# Side chains at a nanobody interface with an EndoU nuclease domain

The target is a bacterial EndoU nuclease domain-containing protein from Flavobacteriaceae, possibly just one domain of it. The binder is a 116-residue nanobody.

Target sequence: MLPRNWSLERIKEEVAWVYENTVAKGVDPDFINSKGHKFYDGLTSEKSFRIRIEIKNENIINAHPKL

Starting nanobody: QVQLVESGGGLVQPGGRLRLSCAASGFTFSDYPMQWYRQSPGTERELVAAISRSGDMTDYGDSVKGRFTISRDNAKTTVYLEMNSLKPEDTATYYCSALVDLKDYWGRGTQVTVSS

The two are predicted to dock like this:
């Protein structure tokens, strides 16, 4: 569950932060599913928890907290 | 350097079971997800099963869900595919695969033949 005090804008910023520190840096994925979608686990900017992002054709198509 | 070596294939009757193993070396195994693929003559390779580096996520091809189980033992640097309720349609060469440093690596494959 994402922090209850986060705005939608903060959520988007943290997802972009995770993307910039995983996919954009050429980090290997943590998982690849049956459709070839790549999953990356990255810490939030405050290093408080991890967000898992799902990548299809280099685009973020899903993001959720991984606790 | 990276090596993936599959074993455990063979001839089995429909309804039978087999356990495939893939021994990995040349990389830090626990840092990378692993996959099993299969290919029959005249077809493209299809993903059979996938497991995350920690084992907390798995996924399966639709035709094998409920019958196959992927697992890994990071201490033995080995990934497994437990295959139950085998059907003639499961006949294929099975390959272990990993993406290491953004490069795909494949084993040489092990043959599974399901025939009465």
């Amino acid at each position: 569950m994402l922090p209850r005090n986060w705005s939608l804008e903060r959520i988007k910023e943290e997802v972009a932060w995770v993307y910039e520190n995983t996919v954009a840096k050429g980090v290997d994925p943590d998982f690849i599913n049956s459709k070839g979608h790549k999953f990356y686990d990255g810490l939030t900017s405050e290093k408080s928890f991890r967000i898992r992002i799902e990548i299809k054709n280099e685009n973020i198509i899903n993001a959720h907290p991984k606790l | 350097q990276v090596q993936l070596v599959e074993s455990g294939g063979g001839l089995v009757q429909p309804g039978g079971r087999l356990r495939l193993s893939c021994a990995a070396s040349g990389f830090t195994f626990s840092d990378y997800p692993m996959q099993w693929y299969r290919q029959s003559p005249g077809t493209e390779r299809e993903l059979v099963a996938a497991i995350s580096r920690s084992g907390d996520m798995t996924d399966y091809g639709d035709s094998v869900k409920g019958r196959f189980t992927i697992s890994r033992d990071n201490a033995k640097t080995t990934v497994y595919l437990e295959m139950n309720s085998l059907k003639p349609e499961d006949t294929a060469t099975y390959y272990c695969s990993a993406l290491v440093d953004l490069k795909d690596y494949w084993g040489r494959g092990t043959q599974v033949t399901v025939s009465s």

The target's site comprises strand residues D30, F31, I32, N33, F39 and R52, and loop residues G26, V27, D28, P29, S34 and K66. Numbering is sequential along each chain, not by an antibody scheme.

All structures and binding effects here are computed and would need testing in the laboratory. Each candidate makes substitutions in the incumbent, the best nanobody so far, and is compared with it.

## D56S, M57K and D59E

In CDR2, D56 forms salt bridges with target R52 and K66, and M57 lies against target F31, F39 and R52. D59 contacts target F31, N33 and S34, hydrogen-bonding to the last. What is the predicted effect of D56S, M57K and D59E on binding?

Result: Negative. The candidate has no reliable placement. Removing an acid and adding a lysine near basic target residues may hurt, but the substitutions cannot be judged separately.

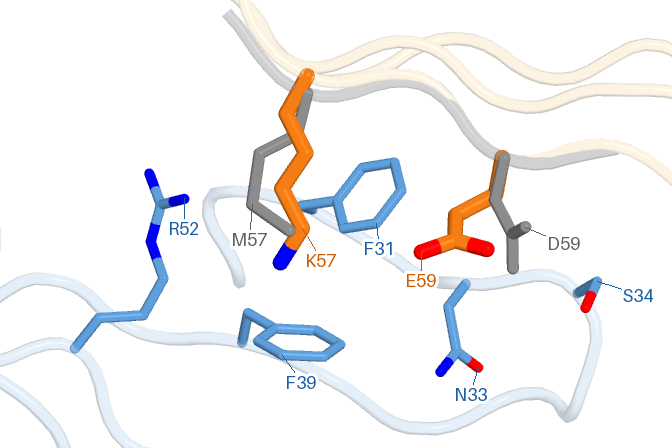
D59E and M57K laid onto the incumbent's pose near target F31, S34 and R52, with old side chains gray, new ones orange and target residues blue. Each close-up shows one of several predicted models, with close polar atoms joined by dashes; only those that persist from model to model count as bonds in the text.

## D101N

D101, in CDR3, makes a backbone hydrogen bond to target D28, with the two negative charges close together. Briefly: D101N and predicted binding?

Result: Improves it, and D101N is carried forward. The backbone bond survives, and the binder's R53 gains packing against target D30. Asparagine resembles aspartate but is neutral, so it probably relieves repulsion.

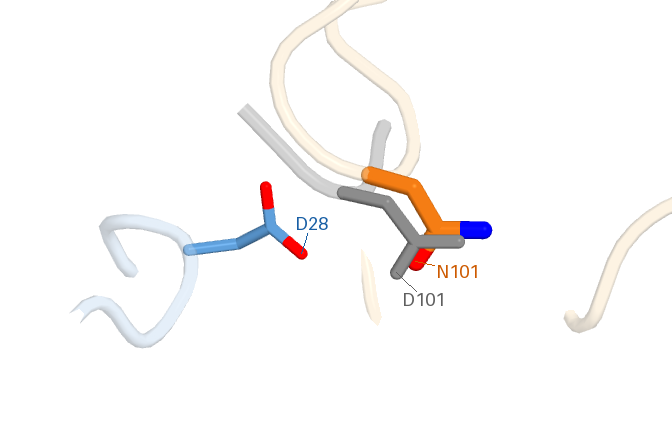
D101N beside target D28.

## D59E

The binder's D59 touches target N33 and hydrogen-bonds to S34, including its backbone. Does D59E improve the modelled complementarity?

Result: No, predicted binding worsens, and the pose is uncertain. Glutamate keeps the charge but is one carbon longer, which may suit this spot less well.

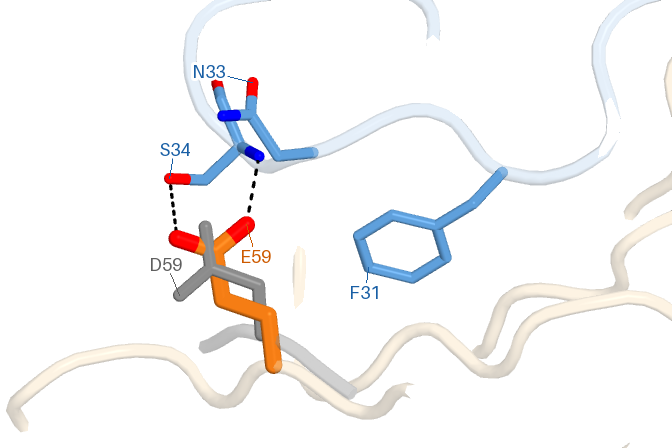
D59E near target F31, N33 and S34.

## Y32H

Y32, in CDR1, rests against target D28. Does Y32H reduce how well the binder is expected to hold on?

Result: No, the predicted hold becomes firmer, and Y32H joins the incumbent. Histidine keeps the contact and adds a hydrogen bond to target D28, plausibly outweighing the packing that the binder's L102 loses there.

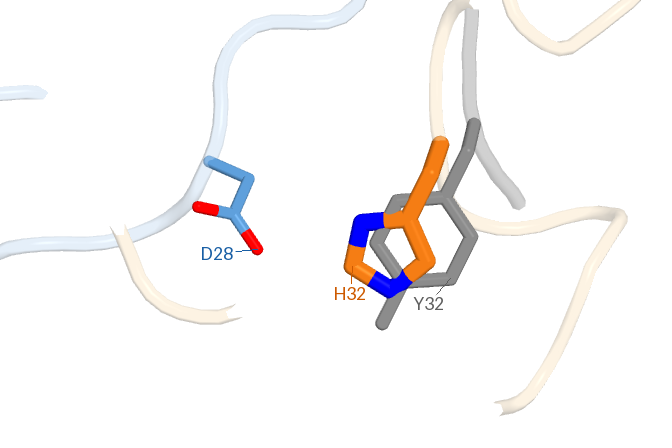
Y32H beside target D28.

## I51L, S52G and L99F

In CDR2, I51 grazes target F31 and S52 sits against it. L99, in CDR3, meets target P29 and I32. Suppose I51L, S52G and L99F are introduced. What happens to predicted binding?

Result: It would probably weaken. L51 still grazes target F31, F99 adds contact with target K38, and G52 only brushes target D30 and F31. Losing serine's close fit is one possible cause.

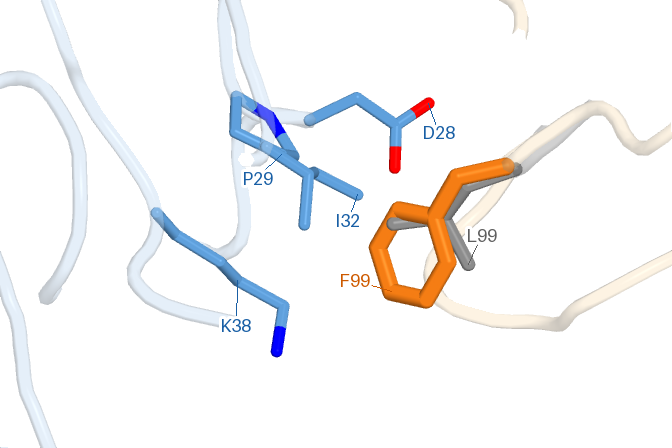
L99F among target D28, P29, I32 and K38.

## D56Y

The binder's D56 pairs with positively charged target R52 and K66. What is the computed effect of D56Y on binding?

Result: Negative. Tyrosine makes no lasting contact with the target, so the lost salt bridges are the likely cost.

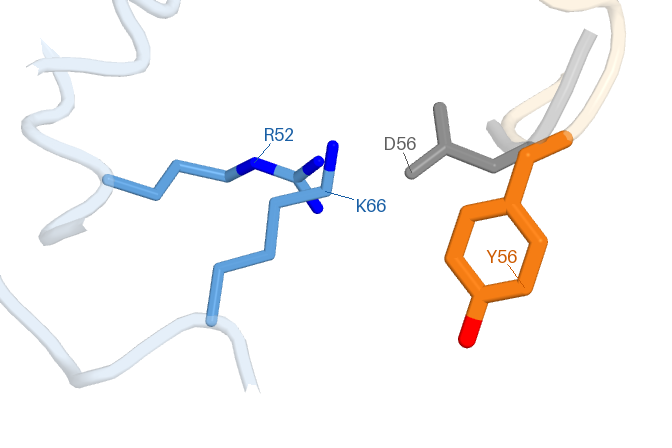
D56Y near target R52 and K66.

## D31L

The binder's D31, in CDR1, has no persistent contact with the target. Briefly: D31L and predicted binding?

Result: Essentially no effect, and the incumbent stays. Leucine makes no steady contact either, so its hydrophobic surface apparently has nothing to bury against.

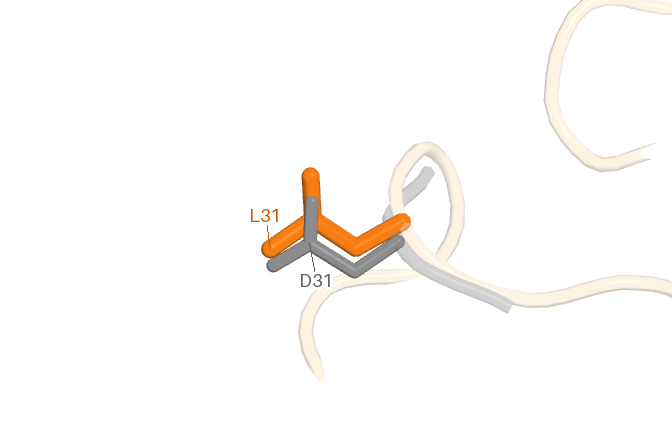
D31L, with no target residue close enough to draw.

## S52T, M57W and L99Y

The binder's S52 touches target F31, M57 spans target F31, F39 and R52, and L99 meets target P29 and I32. Do S52T, M57W and L99Y improve the modelled fit?

Result: No, predicted binding worsens greatly, with no dependable pose. Every replacement is larger, so crowding is plausible, though its source is unresolved.

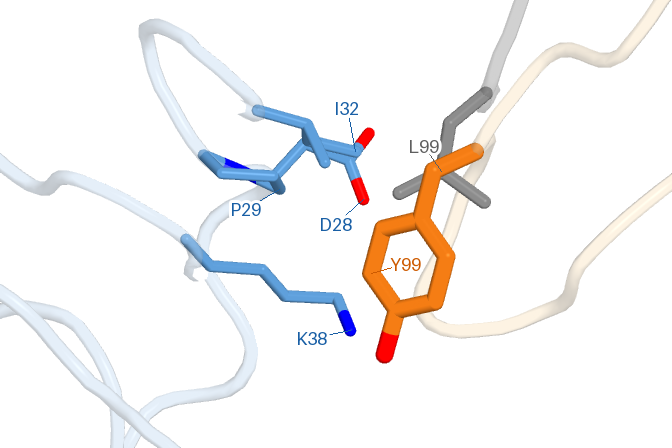
L99Y near target D28, P29, I32 and K38.

## R53W

R53, in CDR2, engages target D30 through packing, a salt bridge and a backbone-to-backbone hydrogen bond. Does R53W loosen the binder's predicted hold?

Result: Yes, the computed hold is sharply reduced. Tryptophan preserves the packing and backbone bond but cannot form the salt bridge, suggesting that the positive charge matters greatly.

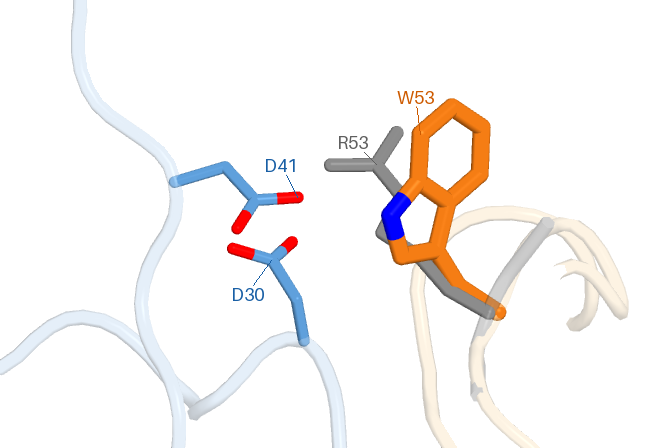
R53W near target D30 and D41.

## S52T, L99I and V100L

The binder's S52 lies against target F31. In CDR3, L99 contacts target P29 and I32, while V100 skims target D28. Suppose S52T, L99I and V100L are made. How is binding expected to respond?

Result: It would probably weaken a great deal, and the placement is uncertain. Threonine and isoleucine both branch next to the backbone, which may disturb a close fit even in conservative swaps.

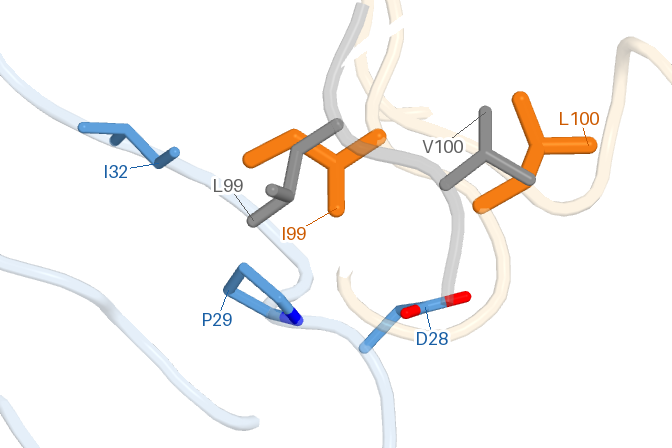
L99I and V100L near target D28, P29 and I32.

## A50F, I51V and S52F

In CDR2, A50 and S52 both rest on target F31, which I51 touches only lightly. What is the predicted effect of A50F, I51V and S52F on binding?

Result: Strongly negative. No trustworthy pose emerges. Rings replacing small side chains may overfill the space around target F31.

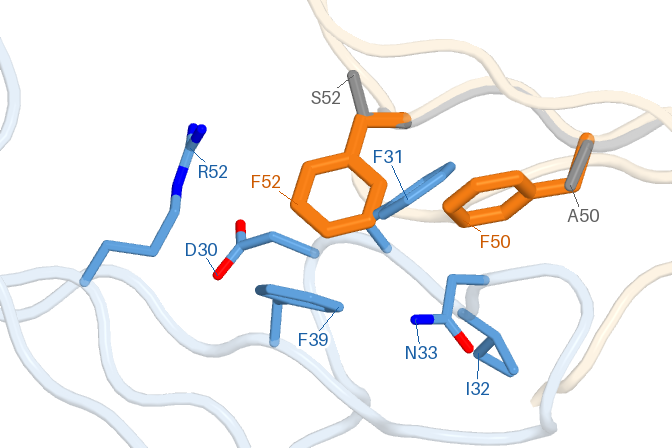
S52F and A50F laid onto the incumbent's pose near target D30, F31, I32 and F39.

## D59E, with H32 present

In the incumbent, which now includes Y32H, D59 still touches target N33 and hydrogen-bonds to S34. Briefly: D59E and predicted binding in this setting?

Result: Impairs it. This time glutamate reproduces aspartate's contacts, so they do not explain the decline. Both tests of this substitution alone favor the shorter acid.

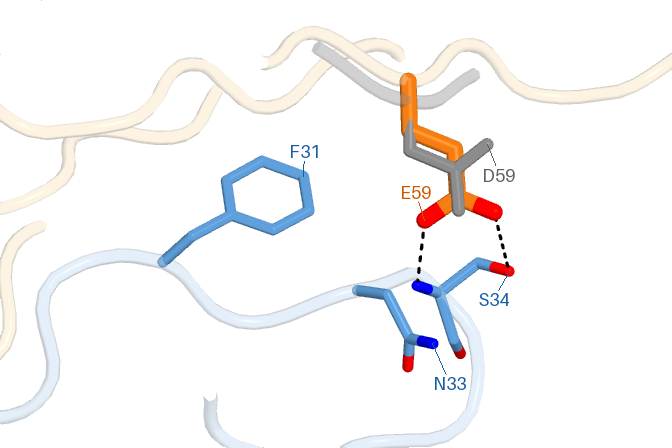
D59E beside target F31, N33 and S34.

## A50L, S52L and L99F

The binder's A50 and S52 contact target F31, and L99 contacts target P29 and I32. Do A50L, S52L and L99F improve the modelled complementarity?

Result: No, predicted binding is far worse, and the candidate cannot be placed reliably. Hydrophobic side chains often suit a phenylalanine, but these leucines may be too bulky. F99 could also contribute.

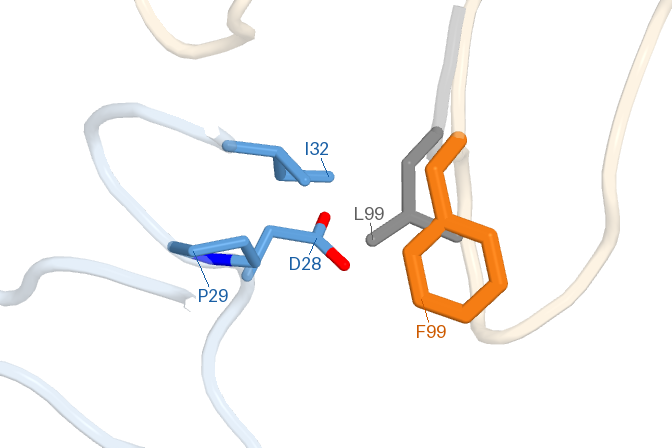
L99F laid onto the incumbent's pose near target D28, P29 and I32.

## S52Y

The binder's S52 sets a small side chain against target F31. Does S52Y reduce the expected hold?

Result: Yes, the predicted hold is much reduced, with no convincing pose. This lone substitution implicates position 52 directly, probably because a large ring disturbs the fit.

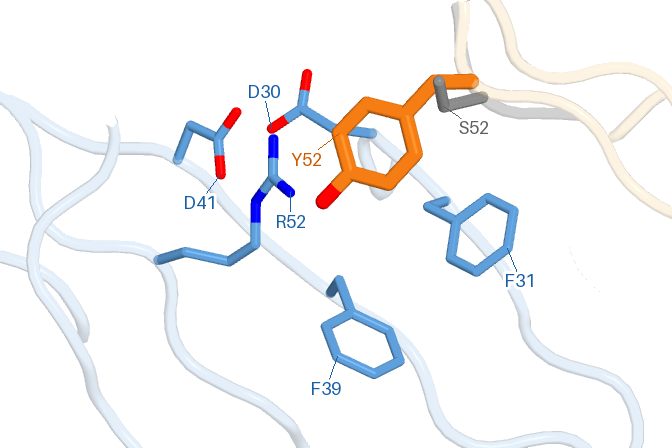
S52Y near target D30, F31, F39, D41 and R52.

## S52R, D56N and N101A

The binder's S52 touches target F31, D56 pairs with target R52 and K66, and N101 bonds through its backbone to target D28. Suppose S52R, D56N and N101A are introduced. What is predicted for binding?

Result: It would probably weaken severely, and the pose is unresolved. Added bulk at 52 and lost charge at 56 are both plausible causes.

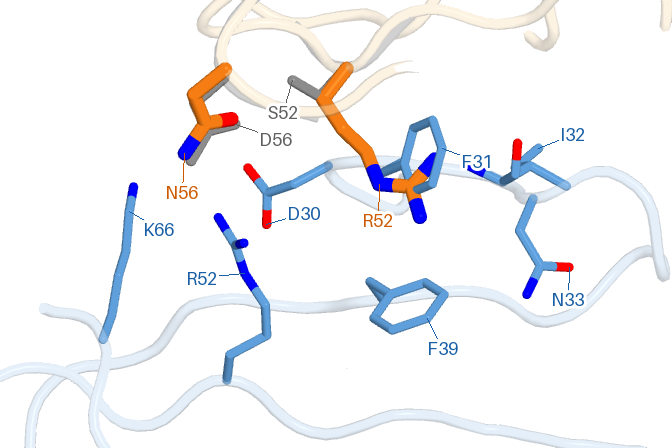
S52R and D56N laid onto the incumbent's pose near target F31, R52 and K66.

## P33N, S52K and M57D

P33, in CDR1, lies along target P29, D30 and F31. The binder's S52 also meets target F31, as does M57, which reaches target F39 and R52 too. What is the computed effect of P33N, S52K and M57D on binding?

Result: Strongly negative, with no reliable placement. Together they surround the nonpolar ring of target F31 with polar and charged groups, a likely mismatch.

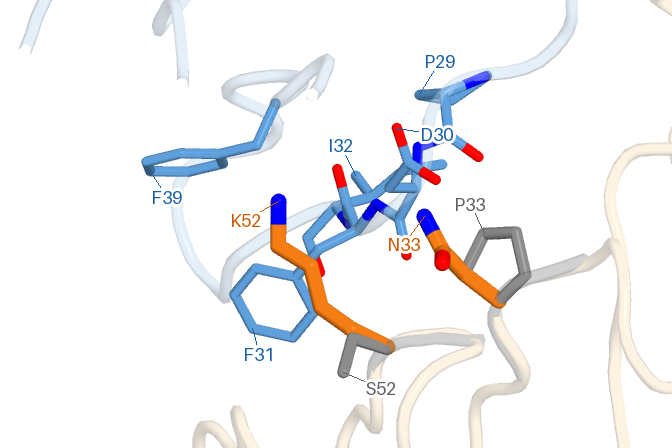
P33N and S52K laid onto the incumbent's pose near target P29, D30, F31 and F39.

## S30R, P33L and D104T

The binder's P33 contacts target P29, D30 and F31, while S30 in CDR1 and D104 in CDR3 make no lasting contact. Briefly: S30R, P33L and D104T and predicted binding?

Result: They improve it, and all are carried forward. L33 keeps proline's contacts and also reaches target I32, while R30 and T104 still make no steady contact. The binder's D59 regains contact with target F31, and H32 loses its packing against target D28. Wider hydrophobic coverage may explain the gain, but P33L is not tested alone.

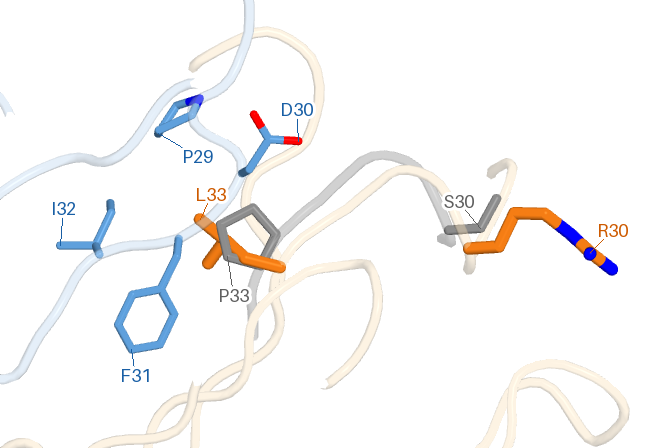
P33L and S30R, with target P29, D30, F31 and I32.

## M57P

The binder's M57 stretches across target F31, F39 and R52. Does M57P improve the modelled complementarity?

Result: No, predicted binding worsens. Proline touches only target F31, and the binder's neighboring D56 loses its salt bridge to target R52. Methionine's reach and flexibility probably support this whole patch.

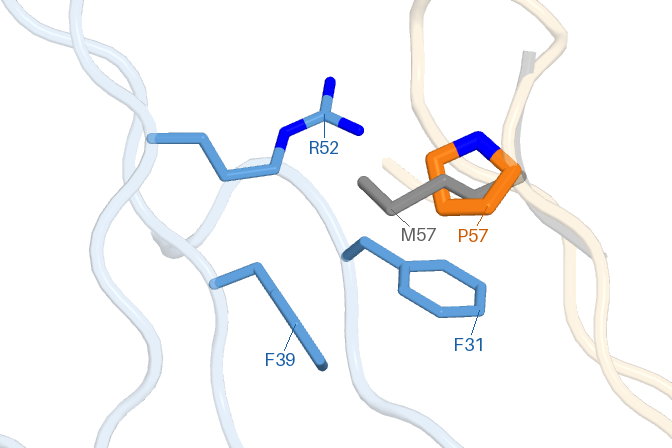
M57P near target F31, F39 and R52.

## S52Y, with R30, L33 and T104 present

In the updated incumbent, S52 still rests against target F31. Does S52Y reduce the predicted hold here?

Result: Yes, the computed hold is greatly reduced. Tyrosine now contacts target D30, F31, D41 and R52, hydrogen-bonding to the last two, while the binder's M57 loses contact with target R52. Fitting the ring may disrupt its surroundings, but the contacts alone do not explain so large a decline.

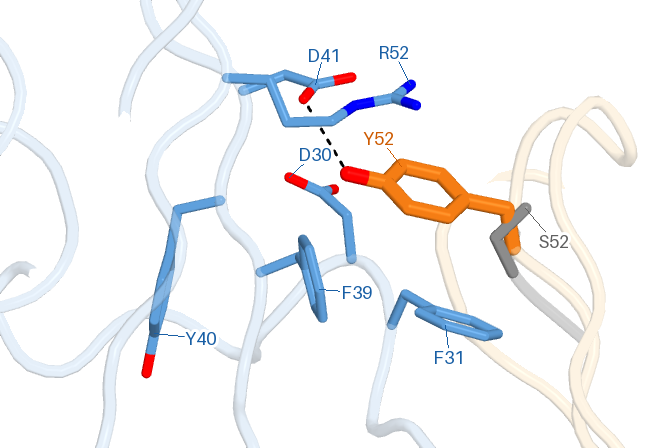
S52Y among target D30, F31, F39, Y40, D41 and R52.

## What this target wants from a binder

The best design carries S30R, Y32H, P33L, D101N and D104T. Its predicted binding is far better than the starting nanobody's, and its interface is modelled with confidence.

Final nanobody: QVQLVESGGGLVQPGGRLRLSCAASGFTFRDHLMQWYRQSPGTERELVAAISRSGDMTDYGDSVKGRFTISRDNAKTTVYLEMNSLKPEDTATYYCSALVNLKTYWGRGTQVTVSS

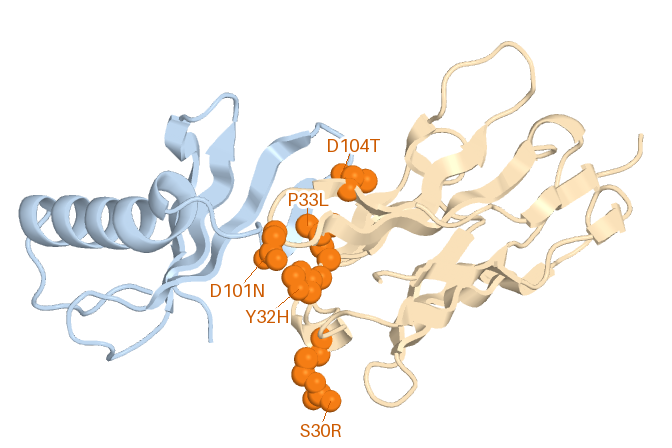
The final complex, with the target pale blue, the binder pale orange and side chains that differ from the start as orange spheres.

Around target F31, the predictions favor a close fit: small A50 and S52, flexible M57 reaching to target F39 and R52, and hydrophobic L33 along target P29 to I32. The evidence is firmest for S52 and M57, since positions 33 and 50 change only alongside others.

They also favor matched charges, with the binder's R53 opposite target D30 and its D56 opposite target R52. Near target D28, they prefer hydrogen bonding without repulsion, supplied by H32 and by the backbones of neutral N101 and L102. At target S34, the short acid D59 is preferred. The binder's L99 remains against target P29 and framework L47 against target S34, though neither is tested alone.

The predictions discourage bulk at binder position 52, proline at 57, a longer acid at 59, negative charge at 101, and trading the salt bridges at 53 or 56 for aromatic rings.